Scientist: The target is a bacterial core-binding (CB) domain-containing protein, possibly just one domain of it, and the binder is a 69-residue minibinder.

The target sequence is MMKNTRKVIVFPTVADPSVEDVLTEFLKDQQRRLRTRTYHRYEEVIDLLRHCLNGYGYHDLDNSSEVALYEKLYFQKNLEFCFIFGPDKILPSLGNFLNYFMIRKVMASEALLQATGTVVKKLIKWLEDRGYVDREQALRSTRIASEAARELPAAERLARLLYEYAQHHAPRYWTSELDDYFTIEKVSAGVLLLSGAGSSGLVEVRVPKEITDHCRVGWQVNLLLGKTRNGWCILETGNVYPS

The starting binder is SLKYISANLSELLRELKKLIGEVYLSLFSQAMKEAEGKKIKYAIEEKKDHVIVYVIALGEDWEFIIPSR

Modelled complex:
């Protein structure tokens, strides 16, 4: 029916099912098959994924109508990302979840990172089996999750070893400092050659052989180094990032 | 062709509560905030996956297209 001078207001469509509906469905299926302790690990990881999507998922919105929907519902009605958007938003966020959120925002332990890898791989397979994602998307996301499941716990282990070493072996006096995210350029038993933005060449740092056994070329380590008469020594440590 | 009903906003919200989810009910109520306590005329068309709400209020004529599922 044609209408003169009428104001037409079209309310945007929220997804049905939403991300929240789908993640809840996944957890219900896992609860039926898993022992309680294992189920609680799945529940913890999925809750972290919700937080990641609710806090960072909007970065993956790729058109103006999605941005407008998000802005209207989130900022005006406090509706979270996981209630607005559907399961097609899950897989694109997994890289950010695993490689940024779990490390920088959660500062997850080695054990939690291992559990996260397992749960995420199960989620991807389940999403494919339920028809929420296609096989090609599932294969690509599984490769990302498998790589993260191997590398992220190992990087966290290296970060812990470096931290514990620095706590007990930092020098008392030094003349200058380098504070950077150093790239590991070469690993020999007990010796690291590092590069950073603040140094003109490779920086040699001596550490126990146990630490070099956990290092990989191309990984980045956050270090504060102090110059001593015996060379560059570790003063403080931060996160370790795989390449 | 539409049969408009003379009412107030509270009566319309009560009818819409039967047809649309709480998020959309809240958005509709906010959109019609200036009509609160005032005389309106409305008609509702229920479609397969949405509801069309026609409102005459405040000297204006509105058509709201609201997802229902």
């Amino acid at each position: 029916m044609m209408k003169n001078t009428r104001k037409v207001i079209v309310f945007p469509t929220v997804a049905d099912p939403s991300v929240e509906d789908v993640l809840t469905e996944f957890l219900k299926d896992q609860q039926r098959r898993l022992r309680t302790r294992t189920y609680h690990r799945y529940e913890e990881v999925i809750d972290l994924l919700r937080h990641c999507l609710n806090g960072y998922g909007y970065h993956d919105l790729d058109n103006s109508s999605e941005v407008a929907l998000y802005e209207k519902l989130y900022f005006q009605k406090n509706l979270e990302f996981c209630f607005i958007f559907g399961p097609d938003k899950i897989l694109p966020s997994l890289g950010n979840f695993l490689n940024y959120f779990m490390i920088r925002k959660v500062m997850a332990s080695e054990a939690l990172l291992q559990a996260t890898g397992t749960v995420v791989k199960k989620l991807i397979k389940w999403l494919e089996d339920r028809g929420y994602v296609d096989r090609e998307q599932a294969l690509r996301s599984t490769r990302i999750a498998s790589e993260a499941a191997r590398e992220l716990p190992a990087a966290e282990r290296l970060a812990r070893l470096l931290y514990e070493y620095a706590q007990h072996h930092a020098p008392r006096y030094w003349t200058s400092e380098l504070d950077d995210y150093f790239t590991i350029e070469k690993v020999s038993a007990g010796v690291l050659l590092l590069s950073g933005a603040g140094s003109s060449g490779l920086v040699e740092v001596r550490v126990p052989k146990e630490i070099t056994d956990h290092c990989r070329v191309g990984w980045q380590v956050n270090l504060l180094l102090g110059k001593t008469r015996n060379g560059w020594c570790i003063l403080e440590t931060g996160n370790v990032y795989p390449s | 062709s539409l049969k408009y009903i003379s009412a107030n906003l509270s009566e319309l919200l009560r009818e819409l509560k039967k047809l649309i989810g709480e998020v959309y009910l809240s958005l509709f109520s906010q959109a019609m905030k200036e009509a609160e306590g005032k005389k309106i005329k409305y008609a509702i068309e229920e479609k397969k996956d949405h509801v069309i709400v026609y409102v005459i209020a405040l000297g204006e004529d509105w058509e709201f297209i609201i997802p229902s599922r």

Where is the site?

Colleague: It spans the target's Thr5 to Asp16, a short strand with flanking loops, and a nearby helix-and-loop patch containing Leu73, Lys77, Asn78, Leu79 and Phe83. The binder's fourth strand pairs with that target strand, while its second helix lies across Phe11 and the patch. Every structure and binding effect here is computed, not measured.

Scientist: The opening round mutates the binder's Phe28 to Tyr, Trp62 to Asp and Pro67 to Val. What happens?

Colleague: The variant scores below the starting design, which stays. Phe28 and Pro67 originally rest on the target's Phe11, Pro67 also meets Thr13, and Trp62 lies against Lys7. The variant cannot be placed reliably, so its contacts are unknown and no single mutation can be blamed.

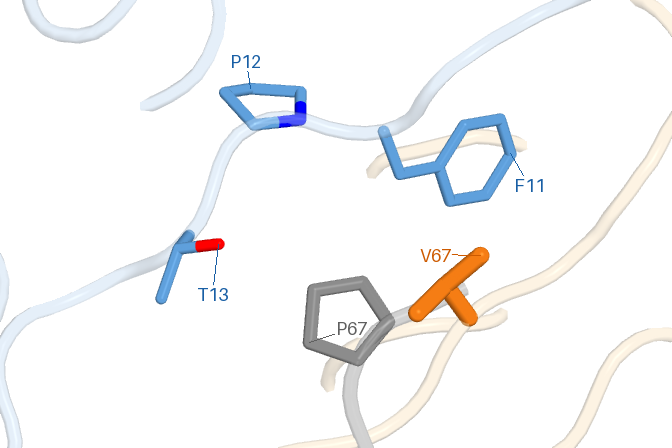
Pro67 to Val near target Phe11, Pro12 and Thr13, with the variant overlaid on the earlier pose, the old side chain gray, the new one orange and target residues blue. Dashes in these pictures mark polar contacts in a single prediction; the text counts only contacts that most of the models share.

Scientist: What about Ser26 to Phe with Leu58 to Gly?

Colleague: The pair is predicted to stabilize the complex and becomes the best design so far. In the helix, position 26 trades a hydrogen bond to the target's Lys77 for packing against Leu79. Binder Val23 also gains target Val14 and Phe83, although Tyr24 loses its hydrogen bond to the target's Pro12 backbone and Pro67 loses Thr13. Broader nonpolar contact is a plausible reason. Loop position 58 has no lasting target contact either way, but its contribution cannot be separated.

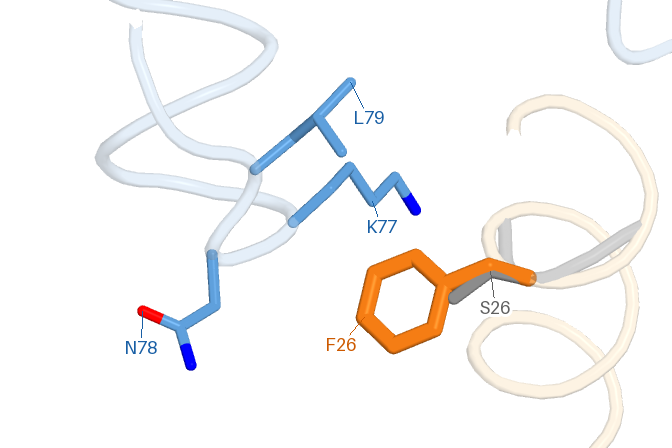
Ser26 to Phe near target Lys77, Asn78 and Leu79, with the old binder overlaid on the new pose.

Scientist: On that design, how do Phe26 to Met, Glu60 to Ser and Glu63 to Lys fare?

Colleague: They are predicted to be harmful. Met26 only grazes the target's Leu79, and binder Leu27 loses Leu73. On the strand, Ser60 gives up the salt bridge to target Lys7, and Lys63 the one to Arg6, though its backbone pairing survives. Thinner packing and less acidic charge opposite basic residues could both matter.

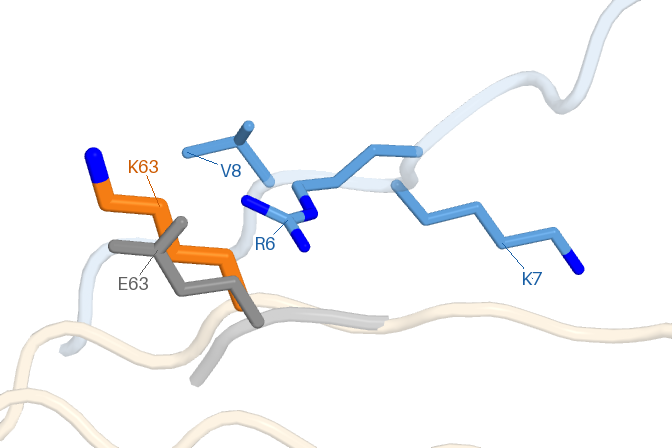
Glu63 to Lys beside target Arg6, Lys7 and Val8.

Scientist: Next come Val23 to Ser and Leu27 to Phe, both in the helix.

Colleague: That scores far below the best design so far, with no trustworthy pose. Val23 sits against the target's Val14, Leu79 and Phe83, and Leu27 against Phe11, Leu73 and Lys77. Serine may be too polar for the first spot, or phenylalanine too bulky for the second.

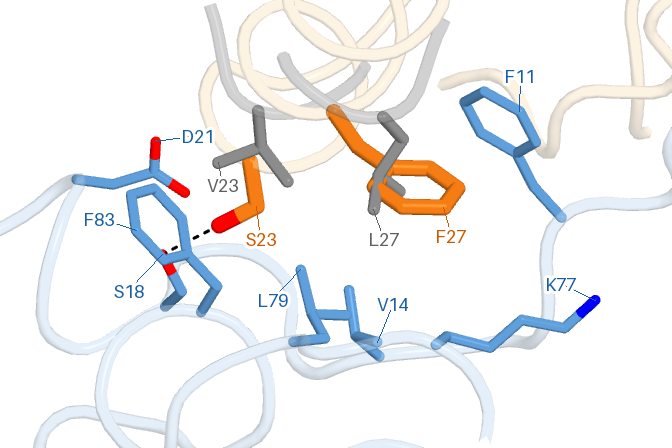
Leu27 to Phe and Val23 to Ser amid target Phe11, Val14, Ser18, Asp21, Lys77, Leu79 and Phe83.

Scientist: And Glu63 to Leu with Ile65 to Ala?

Colleague: These are predicted to destabilize the complex. Both keep their backbone hydrogen bonds to the target strand, but Leu63 cannot form the salt bridge with Arg6. Ala65 still touches target Val10, though alanine offers less surface and favors strands less than isoleucine does, which may add to the cost.

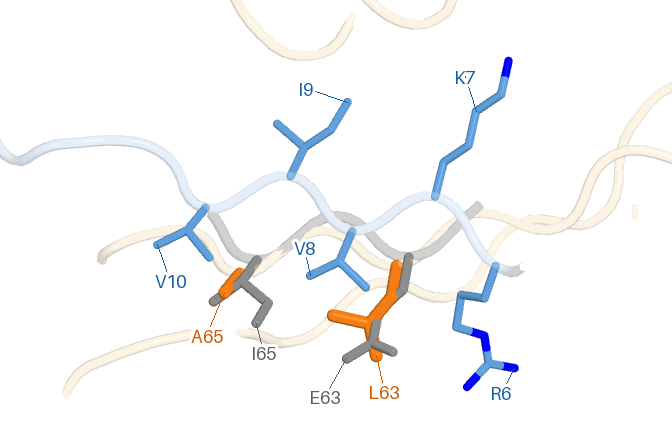
Glu63 to Leu and Ile65 to Ala along target Arg6, Lys7, Val8, Ile9 and Val10.

Scientist: Suppose the mutations are Glu63 to Asp and Arg69 to His?

Colleague: The result scores below the best design so far. Asp63 keeps the salt bridge to target Arg6, and the terminal residue 69 only brushes Asp16 in either form. Elsewhere, binder Tyr54 loses its contact with Arg6, while Leu27 gains target Leu79. These contacts do not clearly explain the drop.

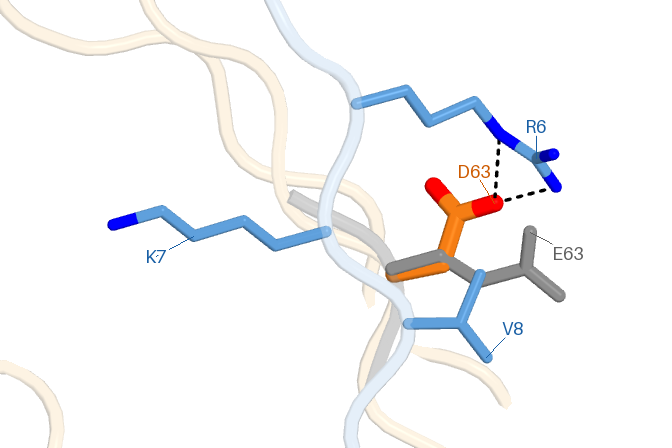
Glu63 to Asp beside target Arg6, Lys7 and Val8.

Scientist: What does Trp62 to Tyr do alone?

Colleague: It is predicted to be helpful, and Tyr62 is carried forward. By this stage, Trp62 on the pairing strand touches the target's Lys7 and Ile9, whereas tyrosine touches only Lys7. The smaller ring may sit more comfortably along the lysine, but the contacts themselves do not account for the gain.

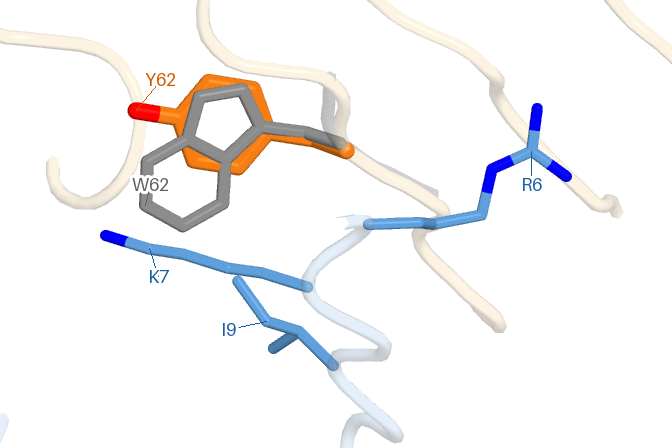
Trp62 to Tyr near target Arg6, Lys7 and Ile9.

Scientist: From there, what about Phe28 to Tyr and Ile65 to Val?

Colleague: The pair is predicted to destabilize the complex severely, and its placement is uncertain. Phe28 normally meets the target's Phe11, and Ile65 covers Val10. Both variants with Tyr28 lack a reliable pose, hinting that a hydroxyl fits poorly there, but neither isolates it.

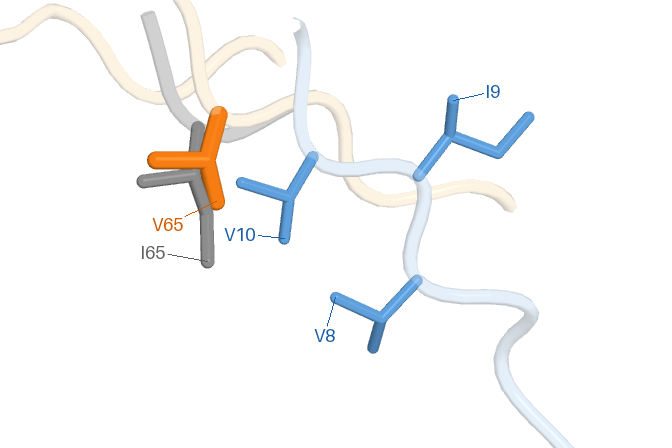
Ile65 to Val near target Val8, Ile9 and Val10.

Scientist: Another round has Phe26 to Glu, Leu27 to Met and Asp61 to Glu.

Colleague: It scores far below the best design so far. Glu26 loses the target's Leu79, a poor partner for a charged group. Met27 keeps Phe11 but exchanges Lys77 for Leu73. Glu61 loses the salt bridge to target Arg6 despite keeping its charge, so side-chain length may matter as well.

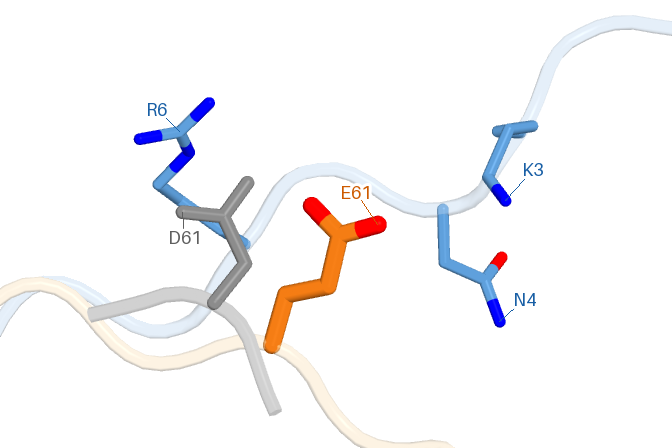
Asp61 to Glu near target Lys3, Asn4 and Arg6.

Scientist: How does Phe28 to Ile fare by itself?

Colleague: The mutation is predicted to be harmful. Ile28 still touches the target's Phe11, and binder Tyr24 even regains its hydrogen bond to the Pro12 backbone. Perhaps a flat ring fits Phe11 better, or the beta-branched isoleucine suits the helix less.

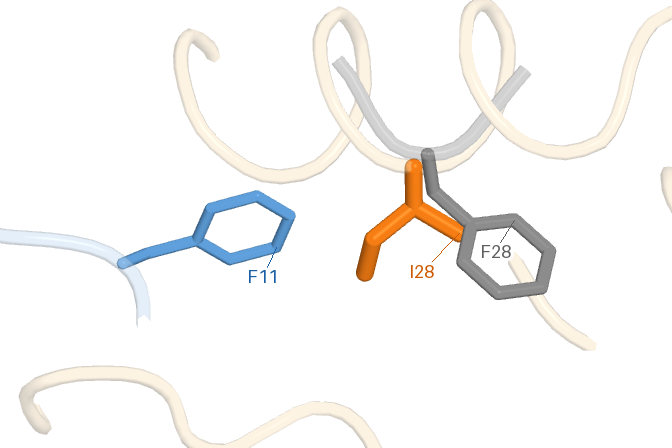
Phe28 to Ile beside target Phe11.

Scientist: And Asp61 to Ala with Glu63 to Leu?

Colleague: Together they are predicted to be very harmful, leaving no dependable pose. Both acids form salt bridges with the target's Arg6, and neither replacement can. The arginine probably needs some negative charge opposite it.

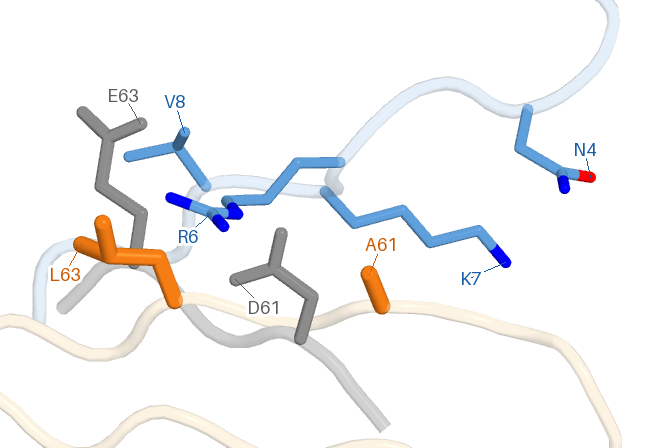
Glu63 to Leu and Asp61 to Ala near target Asn4, Arg6, Lys7 and Val8.

Scientist: What if the only mutation is Asp61 to Lys?

Colleague: That is predicted to destabilize the complex. Lys61 keeps the backbone hydrogen bond to the target's Lys7 and still touches Arg6, but the salt bridge goes, as does binder Tyr54's contact with Arg6. Replacing an attraction with like charges is the likely cost.

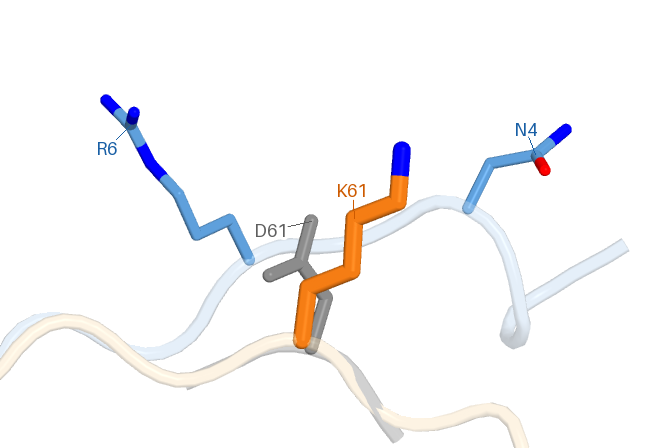
Asp61 to Lys near target Asn4 and Arg6.

Scientist: Back in the helix, what about Tyr24 to Asn?

Colleague: It scores far below the best design so far, and the binder cannot be positioned with confidence. Tyr24 lies against the target's Phe11 and Val14 and hydrogen-bonds to the Val14 backbone. Asparagine can form hydrogen bonds too, but presumably lacks the reach and the ring surface.

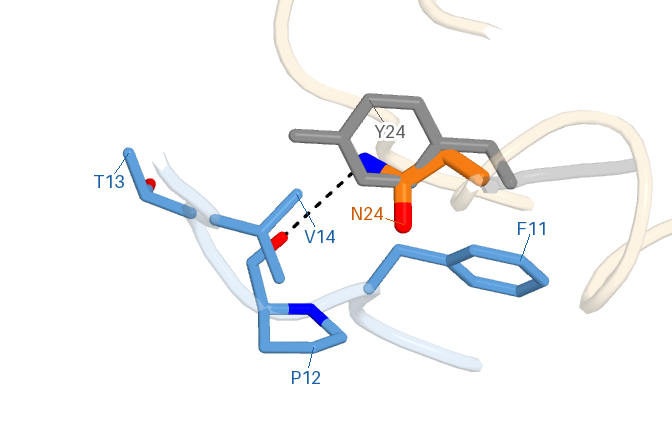
Tyr24 to Asn near target Phe11, Pro12, Thr13 and Val14.

Scientist: And Leu27 to Lys?

Colleague: The prediction is strong destabilization, again with an uncertain pose. Leu27 nestles against the target's Phe11 and Lys77. A lysine would bring positive charge into a largely nonpolar spot beside another lysine, which is probably unfavorable on both counts.

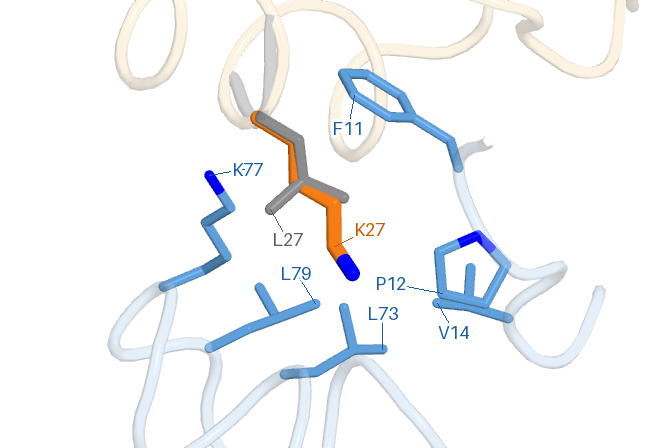
Leu27 to Lys amid target Phe11, Pro12, Val14, Leu73, Lys77 and Leu79, with the variant overlaid on the earlier pose.

Scientist: How about Val23 to Ala, Ala31 to Tyr and Phe64 to Tyr?

Colleague: This combination scores above the best design so far and replaces it. Ala31 has no lasting target contact, but Tyr31 reaches Ile9, Phe11 and Lys77. Ala23 keeps target Leu79 and Phe83 while losing Val14, and Tyr64 keeps Ile9 and Phe11. Binder Glu22 and Gln30 gain Phe83 and Lys77 respectively, while Pro67 eases off Phe11. Wider coverage by the helix may explain the gain, though no mutation can be credited alone.

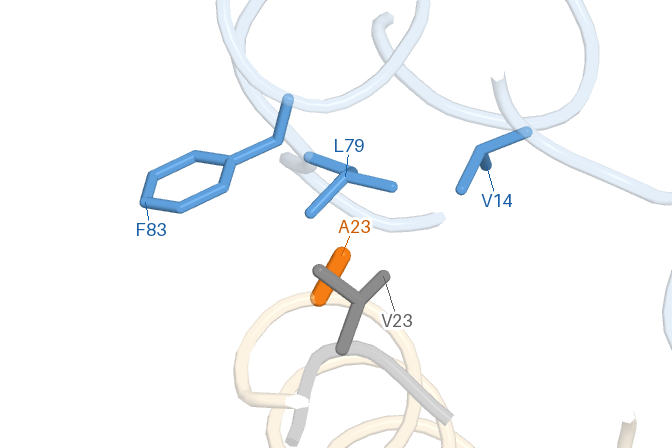
Val23 to Ala near target Val14, Leu79 and Phe83.

Scientist: On this design, what do Asp61 to Lys, Tyr62 to Trp and Ile66 to Met do?

Colleague: They are predicted to be harmful. Lys61 loses both its salt bridge and its packing with the target's Arg6, and binder Tyr54 and Glu63 stop packing there too. Trp62 adds target Ile9, and Met66 retains Phe11. The result agrees with the earlier single comparisons favoring Asp61 and Tyr62, and leaves Met66's effect open.

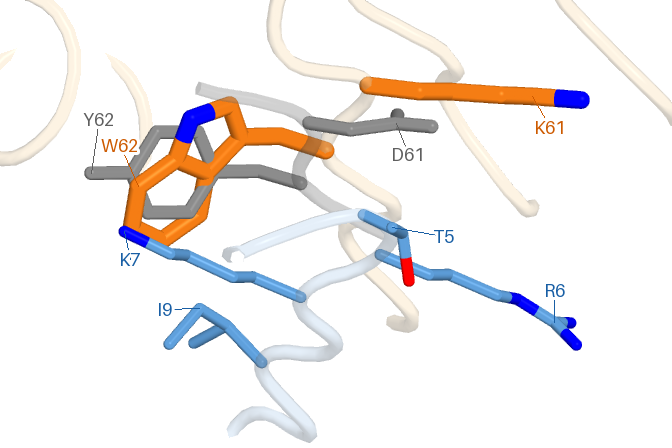
Asp61 to Lys and Tyr62 to Trp near target Thr5, Arg6, Lys7 and Ile9.

Scientist: What about Phe28 to Ile together with Asp61 to Lys?

Colleague: The pair scores far below the best design so far. Ile28 still meets the target's Phe11, but Lys61 forfeits the Arg6 salt bridge, and binder Gln30 and Tyr54 lose Lys77 and Arg6 respectively. Each mutation is unfavorable alone on the previous design, so their costs plausibly add up.

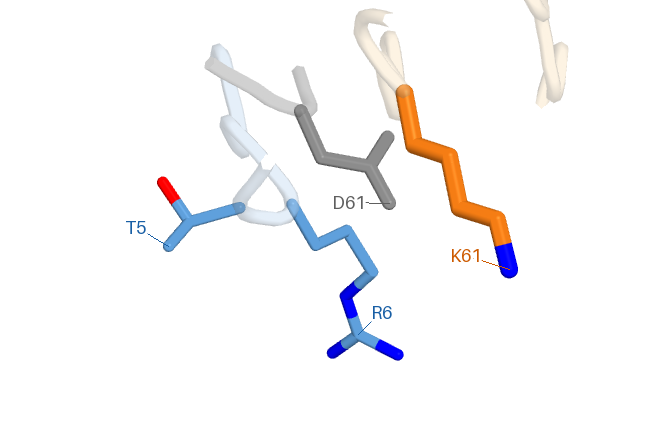
Asp61 to Lys near target Thr5 and Arg6.

Scientist: And Phe28 to Leu, Tyr54 to Asp and Pro67 to Thr?

Colleague: They are predicted to destabilize the complex greatly, with no reliable pose to inspect. The mutations remove the rings that meet the target's Phe11 and Arg6, the latter from the binder's third strand. Pro67 only skims Phe11 and Thr13, so the lost rings are likelier causes, though that remains an inference.

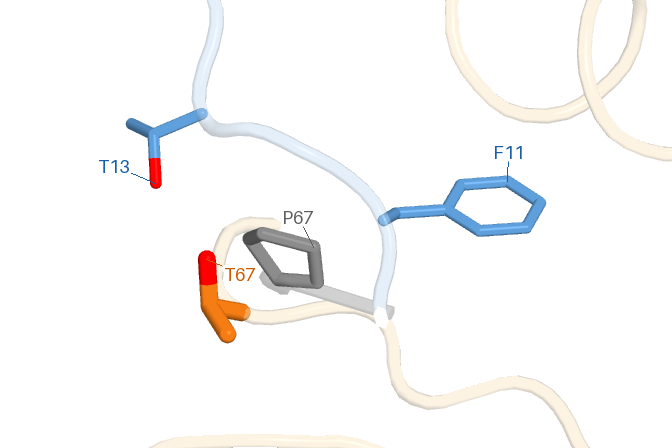
Pro67 to Thr near target Phe11 and Thr13, with the variant overlaid on the earlier pose.

Scientist: Which design is best overall?

Colleague: The one carrying Val23 to Ala, Ser26 to Phe, Ala31 to Tyr, Leu58 to Gly, Trp62 to Tyr and Phe64 to Tyr. It scores far above the start, and its predicted interface is confident.

Its sequence is SLKYISANLSELLRELKKLIGEAYLFLFSQYMKEAEGKKIKYAIEEKKDHVIVYVIAGGEDYEYIIPSR

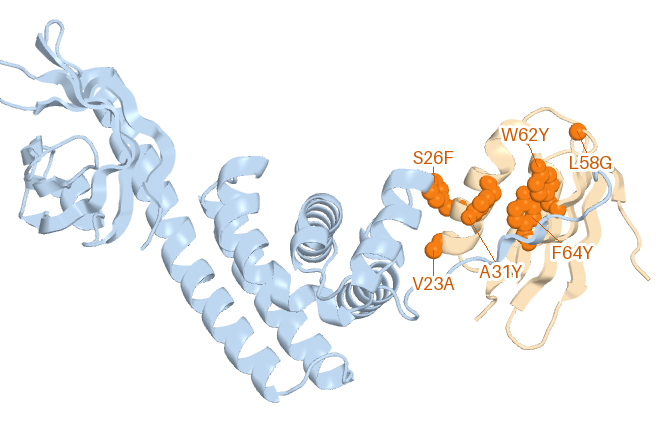
The whole final complex, with the target pale blue, the binder pale orange and the side chains that differ from the start as orange spheres.

Scientist: So what does this target want from a binder?

Colleague: The predictions favor a strand whose backbone, at binder positions 61, 63 and 65, pairs with the target's Lys7, Ile9 and Phe11. Target Arg6 is best met by Asp61, with Tyr54 and Glu63 alongside, although Glu63 no longer forms a salt bridge in the final model. Tyrosine is preferred to tryptophan at 62, and Ile65 covers target Val8 and Val10.

They also favor a largely nonpolar, aromatic face around the target's Phe11, formed by binder Leu27, Phe28, Tyr31, Tyr64 and Ile66, with Tyr24 reaching the Val14 backbone. Ala23 and Phe26 extend that face over target Leu79, with Ala23 also meeting Phe83.

The clearest things to avoid, according to single mutations, are lysine at 27 or 61 and trading the ring at 24 for asparagine or at 28 for isoleucine. Serine at 23, glutamate at 26 and tyrosine at 28 are suspect too, but appear only alongside other mutations.